Interviewer: The target is a SnoaL-like domain-containing protein from Venturiales.

Target sequence: MAASRYASEYPANLPFEERYRKFIEEFYQVSDTPSAHDQYVARFAPNARLVMASKVAVGAEEILALRRALWEKVNTRSHRPLKVFPFGANSDEVMIYGTVEYGFKDGRNGGLEWAAKGKLGVDETGKVVWRDYQVYMDTAAQNK

Starting minibinder: SDEESLFSIAQLLEMSDEEARERLEELGLSEEQIEEALESLRDLRANRGDPDYPRRVRRFGYRILKQIFVNFFDEFFRRLAGSDEEEEQQ

Here is the predicted structure of the unmutated complex.
Amino acid sequence: MAASRYASEYPANLPFEERYRKFIEEFYQVSDTPSAHDQYVARFAPNARLVMASKVAVGAEEILALRRALWEKVNTRSHRPLKVFPFGANSDEVMIYGTVEYGFKDGRNGGLEWAAKGKLGVDETGKVVWRDYQVYMDTAAQNK
Amino acid sequence: SDEESLFSIAQLLEMSDEEARERLEELGLSEEQIEEALESLRDLRANRGDPDYPRRVRRFGYRILKQIFVNFFDEFFRRLAGSDEEEEQQ
Repeated sequence: MAASRYASEYPANLPFEERYRKFIEEFYQVSDTPSAHDQYVARFAPNARLVMASKVAVGAEEILALRRALWEKVNTRSHRPLKVFPFGANSDEVMIYGTVEYGFKDGRNGGLEWAAKGKLGVDETGKVVWRDYQVYMDTAAQNK
Repeated sequence: SDEESLFSIAQLLEMSDEEARERLEELGLSEEQIEEALESLRDLRANRGDPDYPRRVRRFGYRILKQIFVNFFDEFFRRLAGSDEEEEQQ
């Protein structure tokens, strides 16, 4: 069966933990799920730093506020995390390249390419989390 | 450290109205949002002894944070939404 739409291409012959692969895949699926606010926030460590372009959210409360504010403007999000680039063998640090498409509440659509920098970790319960996650986006490039 | 946080409610509560206005402007709030925030700050400062004060401070902080992010995404998605780039009339 074909890989899910959230499966990413990885460098050949570079060890990377399977639980990290699964976490990244599931993160974008949760990101695209409108009702999954608590699940989204739970993907971050309690004091994690989330950066989206110029805005910084630190910790669960700020991350929740950022997530809710985003979803006020869109009906749909569709990420494609196309390639994941671990920083060395068995690294907990990655760069990710992908695209995203938005369906806006006013009926229009828009999309863009993005890159992200991520620092992974495992909490005391054995759960994988982002400790730091930053998304780079350029909306000016989208106005063709 | 608090240097990574978007803003601190404790700092806003300690600021004069002039200082708080400047900070809120820097955070991207509109003039109307700033006036509402300053009114709420004055009320909070006047009622520090309220048993519900800690909860009211948290609710105020969340509201301001939400406004900051909503204003950001308004502009972000407006730029992304298409070729017209016309803004909705208000």

Designer: Every structure and binding outcome here is a computed prediction, not a measurement.

Interviewer: The binder's Phe69, in its fourth helix, rests against the target's Lys55, Ala65 and Leu66. What consequence does F69V have for binding?

Designer: Predicted binding becomes far weaker, so the starting design remains the parent. The mutant has no reliable placement on the target. Valine is probably too short to cover the surface beneath the ring.

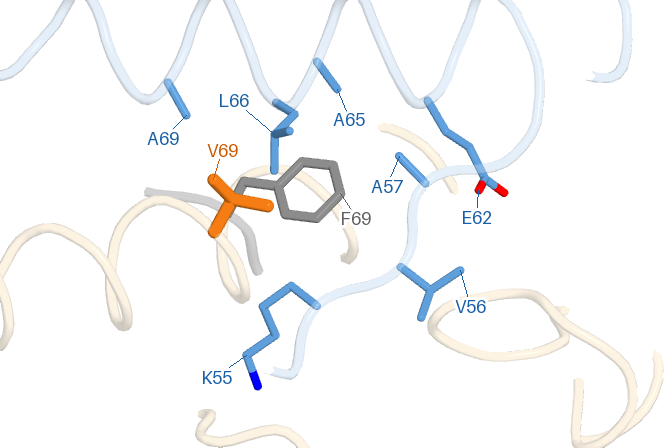
F69V beside target Lys55, Ala65 and Leu66, with the old side chain gray, the new one orange and the target's residues blue. The close-ups each come from a single predicted structure, whose polar contacts are dashed; some don't hold up in repeat predictions, and the text doesn't count them.

Interviewer: The binder's loop residue Ser5 grazes target Val58 and Glu62, while its Asp74 forms a salt bridge with target Lys73. What does S5E/D74E do to affinity?

Designer: Nothing meaningful in the prediction, and neither swap is kept. Glu5 finds no lasting partner. Glu74 preserves the salt bridge, suggesting that either acid can reach the flexible lysine.

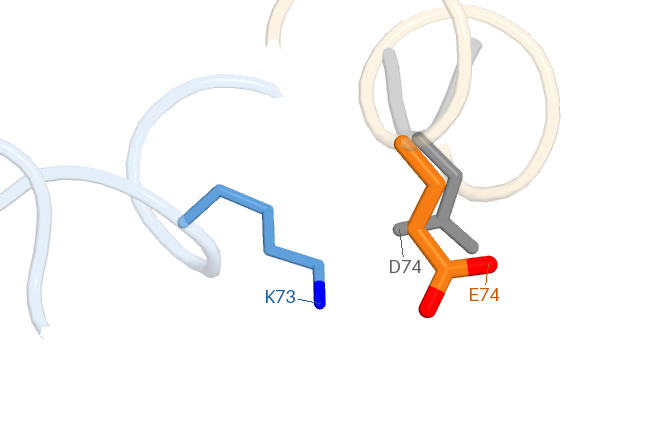
D74E beside target Lys73.

Interviewer: Leu6, in the same binder loop, only brushes target Val56. Will L6E let the binder engage more strongly?

Designer: Yes, the model says more strongly, and this mutant becomes the parent. Glu6 hydrogen-bonds to the backbone of target Val56, although the binder's Phe77 slips off target Lys73. Leucine's side chain cannot make that bond, which may help anchor the loop to the target's strand.

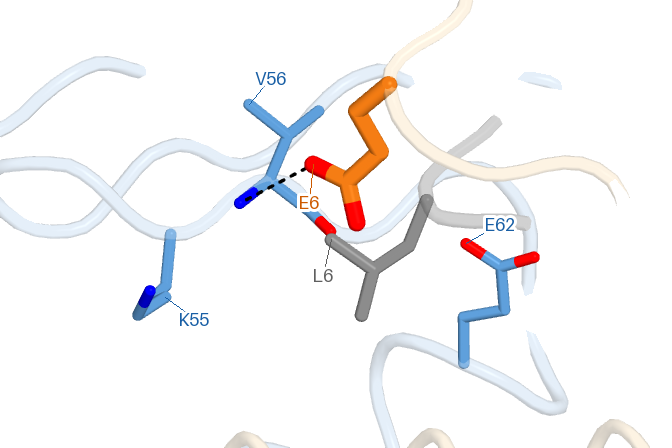
L6E beside target Lys55, Val56 and Glu62.

Interviewer: On the fourth helix, Phe77 nestles among the target's Leu70, Val74, Tyr102 and Phe104. What would you expect from F77R?

Designer: Expect much weaker binding; the parent stands. No dependable bound arrangement emerges. Putting a charge among these largely nonpolar side chains is likely to be costly.

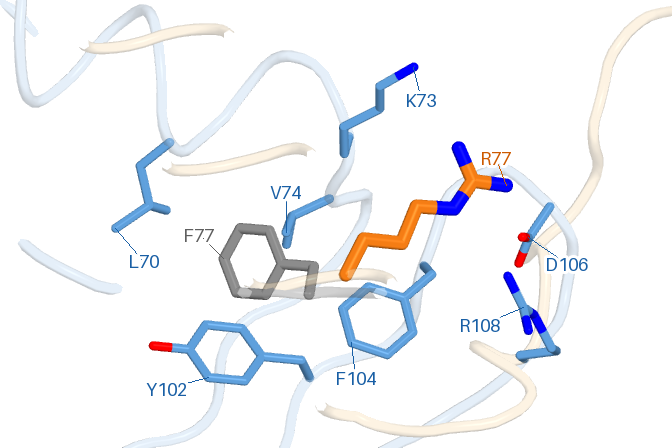
F77R, laid onto the parent's pose, near target Leu70, Val74, Tyr102 and Phe104.

Interviewer: In this parent, Phe69 lies against target Lys55, Val56, Ala57, Ala65 and Leu66. After F69W, how well does the binder bind?

Designer: Far less well, by prediction, so phenylalanine stays. Tryptophan loses Val56 and Ala57. Binder Glu6 also loses its backbone hydrogen bond, and binder Ile68 leaves target Lys55. Despite some gains elsewhere along the helix, the larger ring seems to unsettle the fit against the strand.

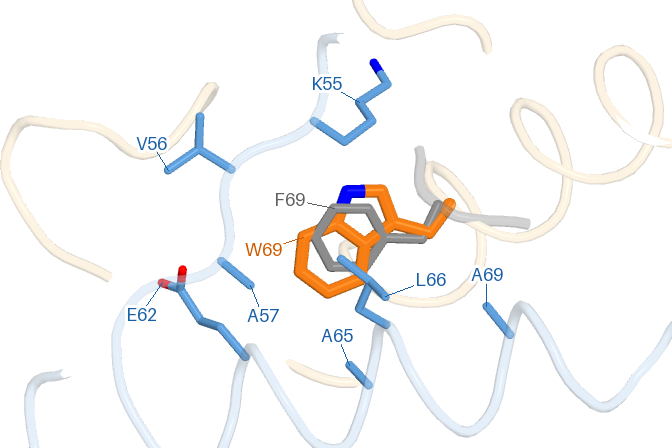
F69W beside target Lys55, Val56, Ala57, Ala65 and Leu66.

Interviewer: The binder's loop residue Glu4 skims target Arg49. Its Leu80, on the fourth helix, sits against target Tyr102, Phe104, Gly110, Gly111 and Leu112. What follows from E4W/L80N?

Designer: Computed binding becomes weaker, and both swaps are dropped. Trp4 makes no stable contact, Asn80 loses the aromatic residues and only grazes its surroundings, and the Glu6 hydrogen bond disappears. A polar amide plausibly suits this greasy patch poorly, but either swap could contribute.

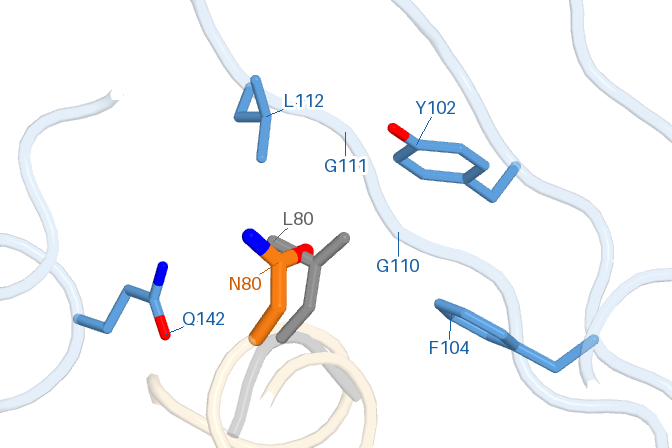
L80N beside target Tyr102, Phe104 and Leu112.

Interviewer: Binder Phe77 sits among target Leu70, Val74, Tyr102 and Phe104, while Ser83, in the loop beyond, has no regular partner. What does F77L/S83D do to affinity?

Designer: Predicted affinity holds steady, so the parent is unchanged. Leu77 trades Leu70 for Lys73 and keeps the rest, while Asp83 forms a salt bridge with target Arg108. Leucine may be hydrophobic enough for this site, or the new bridge may offset a loss.

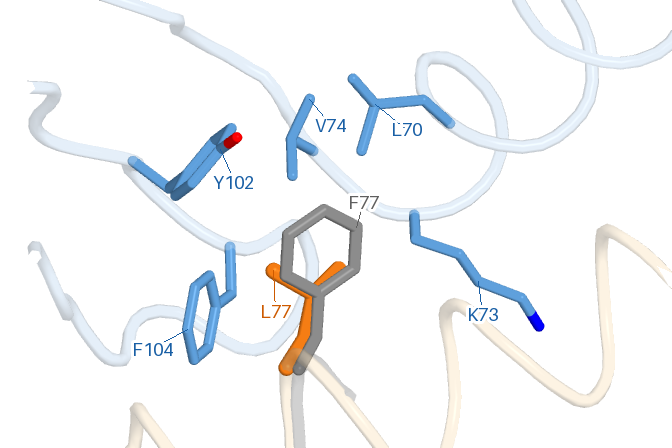
F77L beside target Leu70, Lys73, Val74, Tyr102 and Phe104.

Interviewer: Val70, on the binder's fourth helix, leans on target Ala69. Will V70G give stronger engagement?

Designer: Yes, stronger engagement is predicted, and this is the new parent. Gly70 scarcely meets target Ala69 and Lys73. However, binder Lys66 gains contact with target Ala65 and Phe77 regains Lys73, while binder Ala81 loses target Arg108. Glycine usually destabilizes helices, but removing bulk here may let the helix settle better against the target.

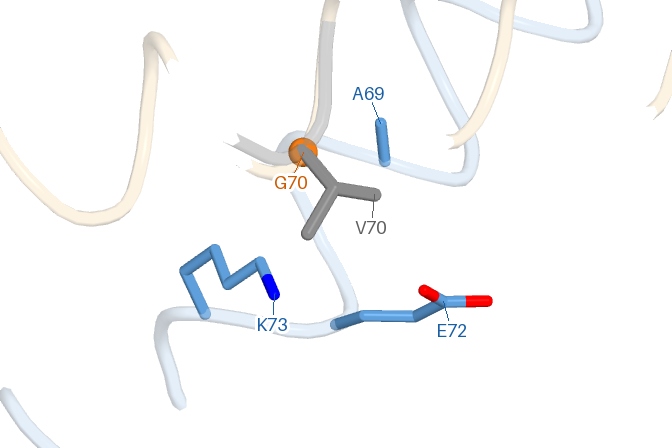
V70G beside target Ala69, Glu72 and Lys73.

Interviewer: Arg79, on that helix, makes only glancing contact with target Asn143. What would you expect from R79S?

Designer: Expect roughly unchanged binding, and the swap is not kept. Serine just brushes target Thr139 and Asn143. This side chain appears to contribute little either way.

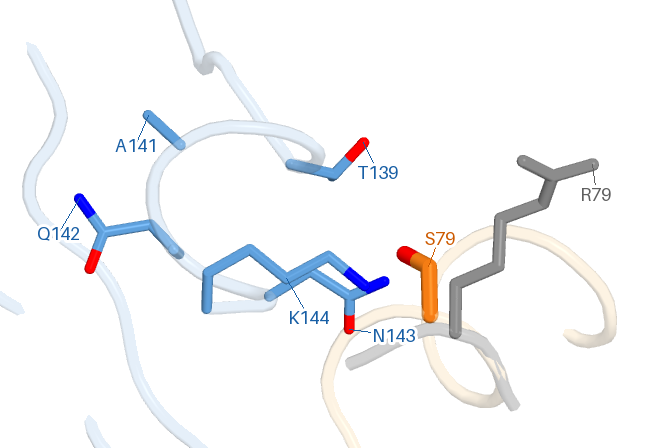
R79S beside target Thr139 and Asn143.

Interviewer: Leu27, in the binder's second helix, grazes target Lys55, and Phe69 now covers target Lys55, Ala57, Ala65 and Leu66. How well does L27M/F69A bind?

Designer: Probably less well than the parent, which stays. Met27 has no consistent contact, and the new alanine reaches only Leu66. Binder Ser5 and Glu6 lose their hydrogen bonds to target Glu62 and Val56. Losing the ring is the likelier cause, given the other swaps there, though this pair does not isolate it.

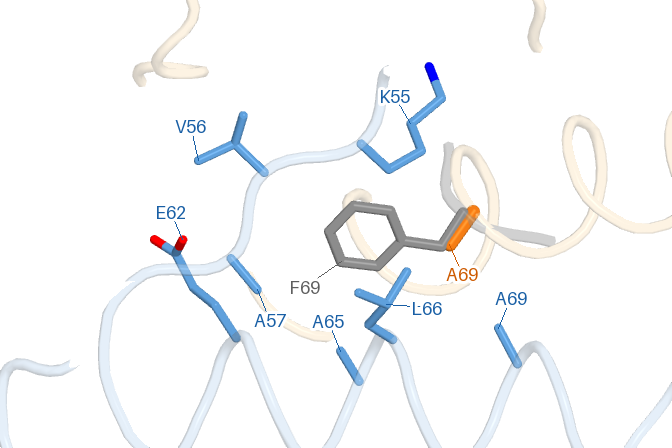
F69A beside target Lys55, Ala57, Ala65 and Leu66.

Interviewer: Glu85, in the binder's tail, forms a salt bridge with target Arg108. What consequence does E85Q have?

Designer: Essentially none is predicted, so we keep the parent. Glutamine hydrogen-bonds to the same arginine, suggesting that a neutral polar partner serves about as well as a charged one.

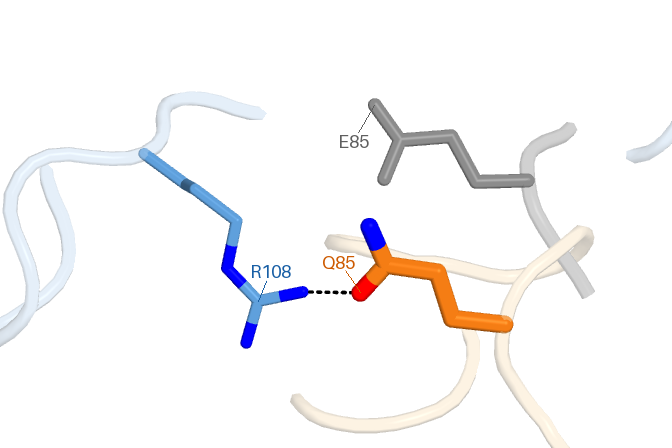
E85Q beside target Arg108, with the parent laid onto the mutant's pose.

Interviewer: Tyr62, on the fourth helix, rests on target Ala65. What does Y62R do to affinity?

Designer: Modelled affinity stays about level, and the swap is left behind. Arg62 hardly reaches target Glu61. Binder Lys66 loses target Ala65 and its salt bridge to Glu72, while binder Phe73 picks up target Lys73. This end of the interface seems to tolerate some rearrangement.

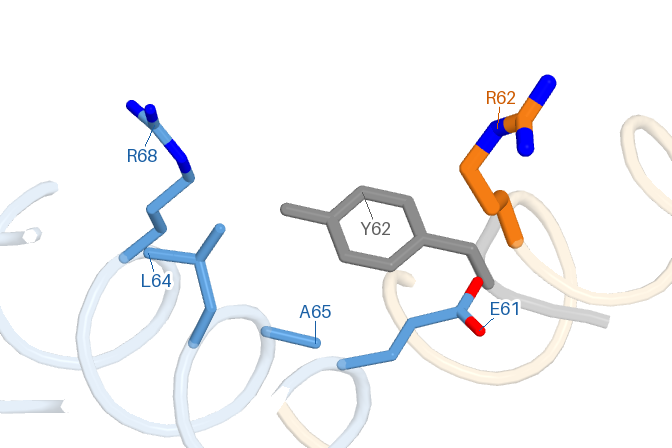
Y62R beside target Glu61 and Ala65.

Interviewer: Take binder Phe69 again, against target Lys55, Ala57, Ala65 and Leu66. Will F69L engage more strongly?

Designer: No, far less strongly in the prediction, so it is discarded. Leucine exchanges target Ala57 for Ala69, and both the Glu6 hydrogen bond and the Lys66 salt bridge vanish. Being hydrophobic is apparently insufficient. With smaller and larger replacements both faring poorly, the site seems to favor phenylalanine's particular size and flat shape.

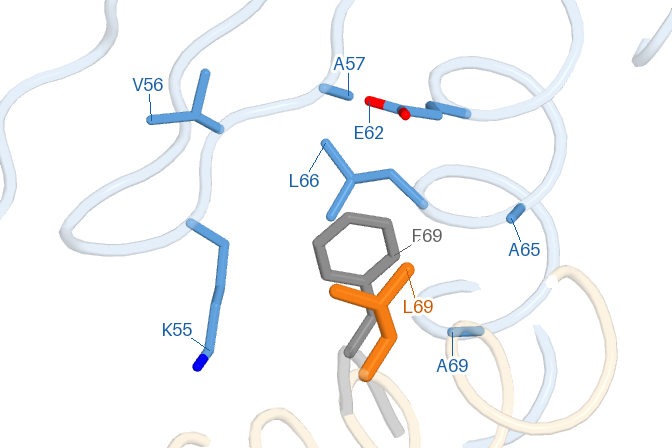
F69L beside target Lys55, Ala57, Ala65, Leu66 and Ala69.

Interviewer: A helical turn along, binder Phe73 sits among target Met52, Leu66, Ala69 and Leu70. What would you expect from F73Y?

Designer: Expect much weaker binding, leaving the parent in place. Tyrosine touches the same residues, so the local contacts don't explain the drop, though Ser5 and Glu6 lose their distant hydrogen bonds. One possibility is that the hydroxyl gives up water without finding a partner in this nonpolar pocket.

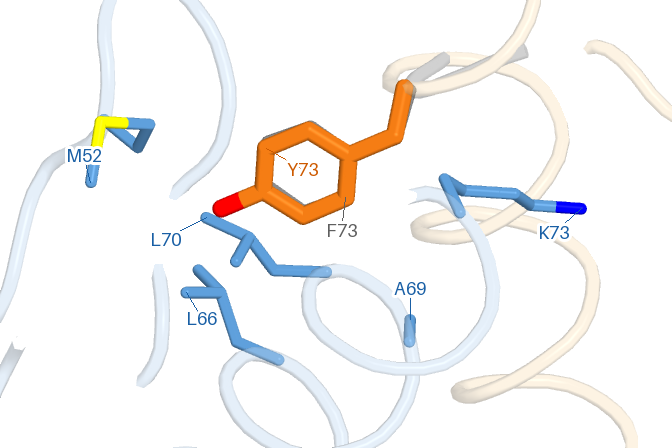
F73Y beside target Met52, Leu66, Ala69 and Leu70.

Interviewer: Binder Leu80 lies against target Tyr102, Phe104 and the stretch from Gly110 to Leu112. After L80Y, how well does it bind?

Designer: Probably far less well, and leucine stays. The model cannot place this mutant with confidence. Tyrosine may be too bulky, or, as suspected for asparagine, its polar group may be unwelcome.

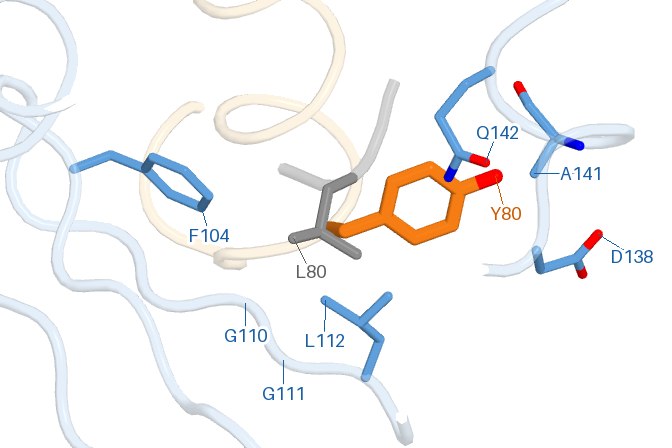
L80Y, laid onto the parent's pose, near target Phe104, Gly110, Gly111 and Leu112.

Interviewer: On the fourth helix, Leu65 contacts target Glu62 and Ala65, and Ala81 contacts target Phe104. What consequence does L65A/A81R have?

Designer: Predicted binding becomes stronger, and both swaps are kept. The new alanine only grazes target Ala65. Binder Tyr62 gains target Leu64, while Lys66 loses target Ala65. Arg81 lies against target Phe104 and Arg108, despite the like charge. Its long side chain may add useful packing, or trimming position 65 may ease the fit; the two cannot be separated.

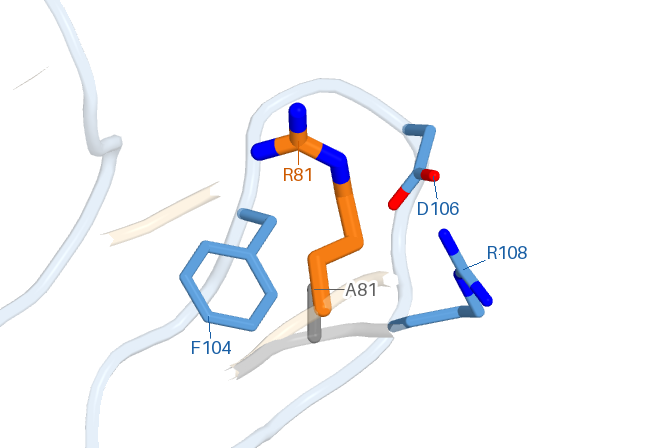
A81R beside target Phe104, Asp106 and Arg108.

Interviewer: Which design comes out best overall?

Designer: That mutant, carrying L6E/L65A/V70G/A81R. Its interface is modelled with confidence, and it is predicted to bind far better than the start.

Final sequence: SDEESEFSIAQLLEMSDEEARERLEELGLSEEQIEEALESLRDLRANRGDPDYPRRVRRFGYRIAKQIFGNFFDEFFRRLRGSDEEEEQQ

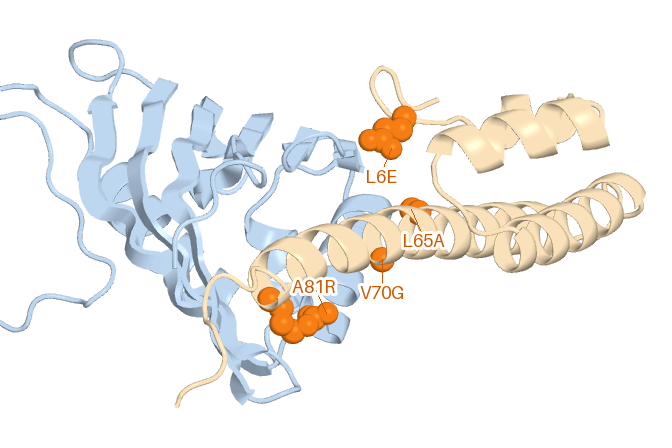
The final complex, with the target pale blue, the binder pale orange and side chains that differ from the start as orange spheres.

Interviewer: So what does this target want from a binder?

Designer: The predictions favor a hydrophobic face on the fourth helix. That means phenylalanine at binder position 69, against target Lys55, Ala57 and Leu66, and at 73, against Met52 and Leu70. Near target Tyr102 and Phe104, they favor leucine at 80 and a nonpolar residue at 77, where leucine held up alongside S83D. Binder Phe72 and Phe76 extend this face but were never varied.

Around that core, they favor glutamate at 6, bonding to the target's Val56 backbone, glycine over valine at 70, and alanine at 65 together with arginine at 81. Positions 62, 79 and 85 look forgiving, and either acid seems to serve at 74. What they argue against is resizing Phe69, adding a hydroxyl at 73, placing arginine at 77, or putting a bulky or polar side chain at 80.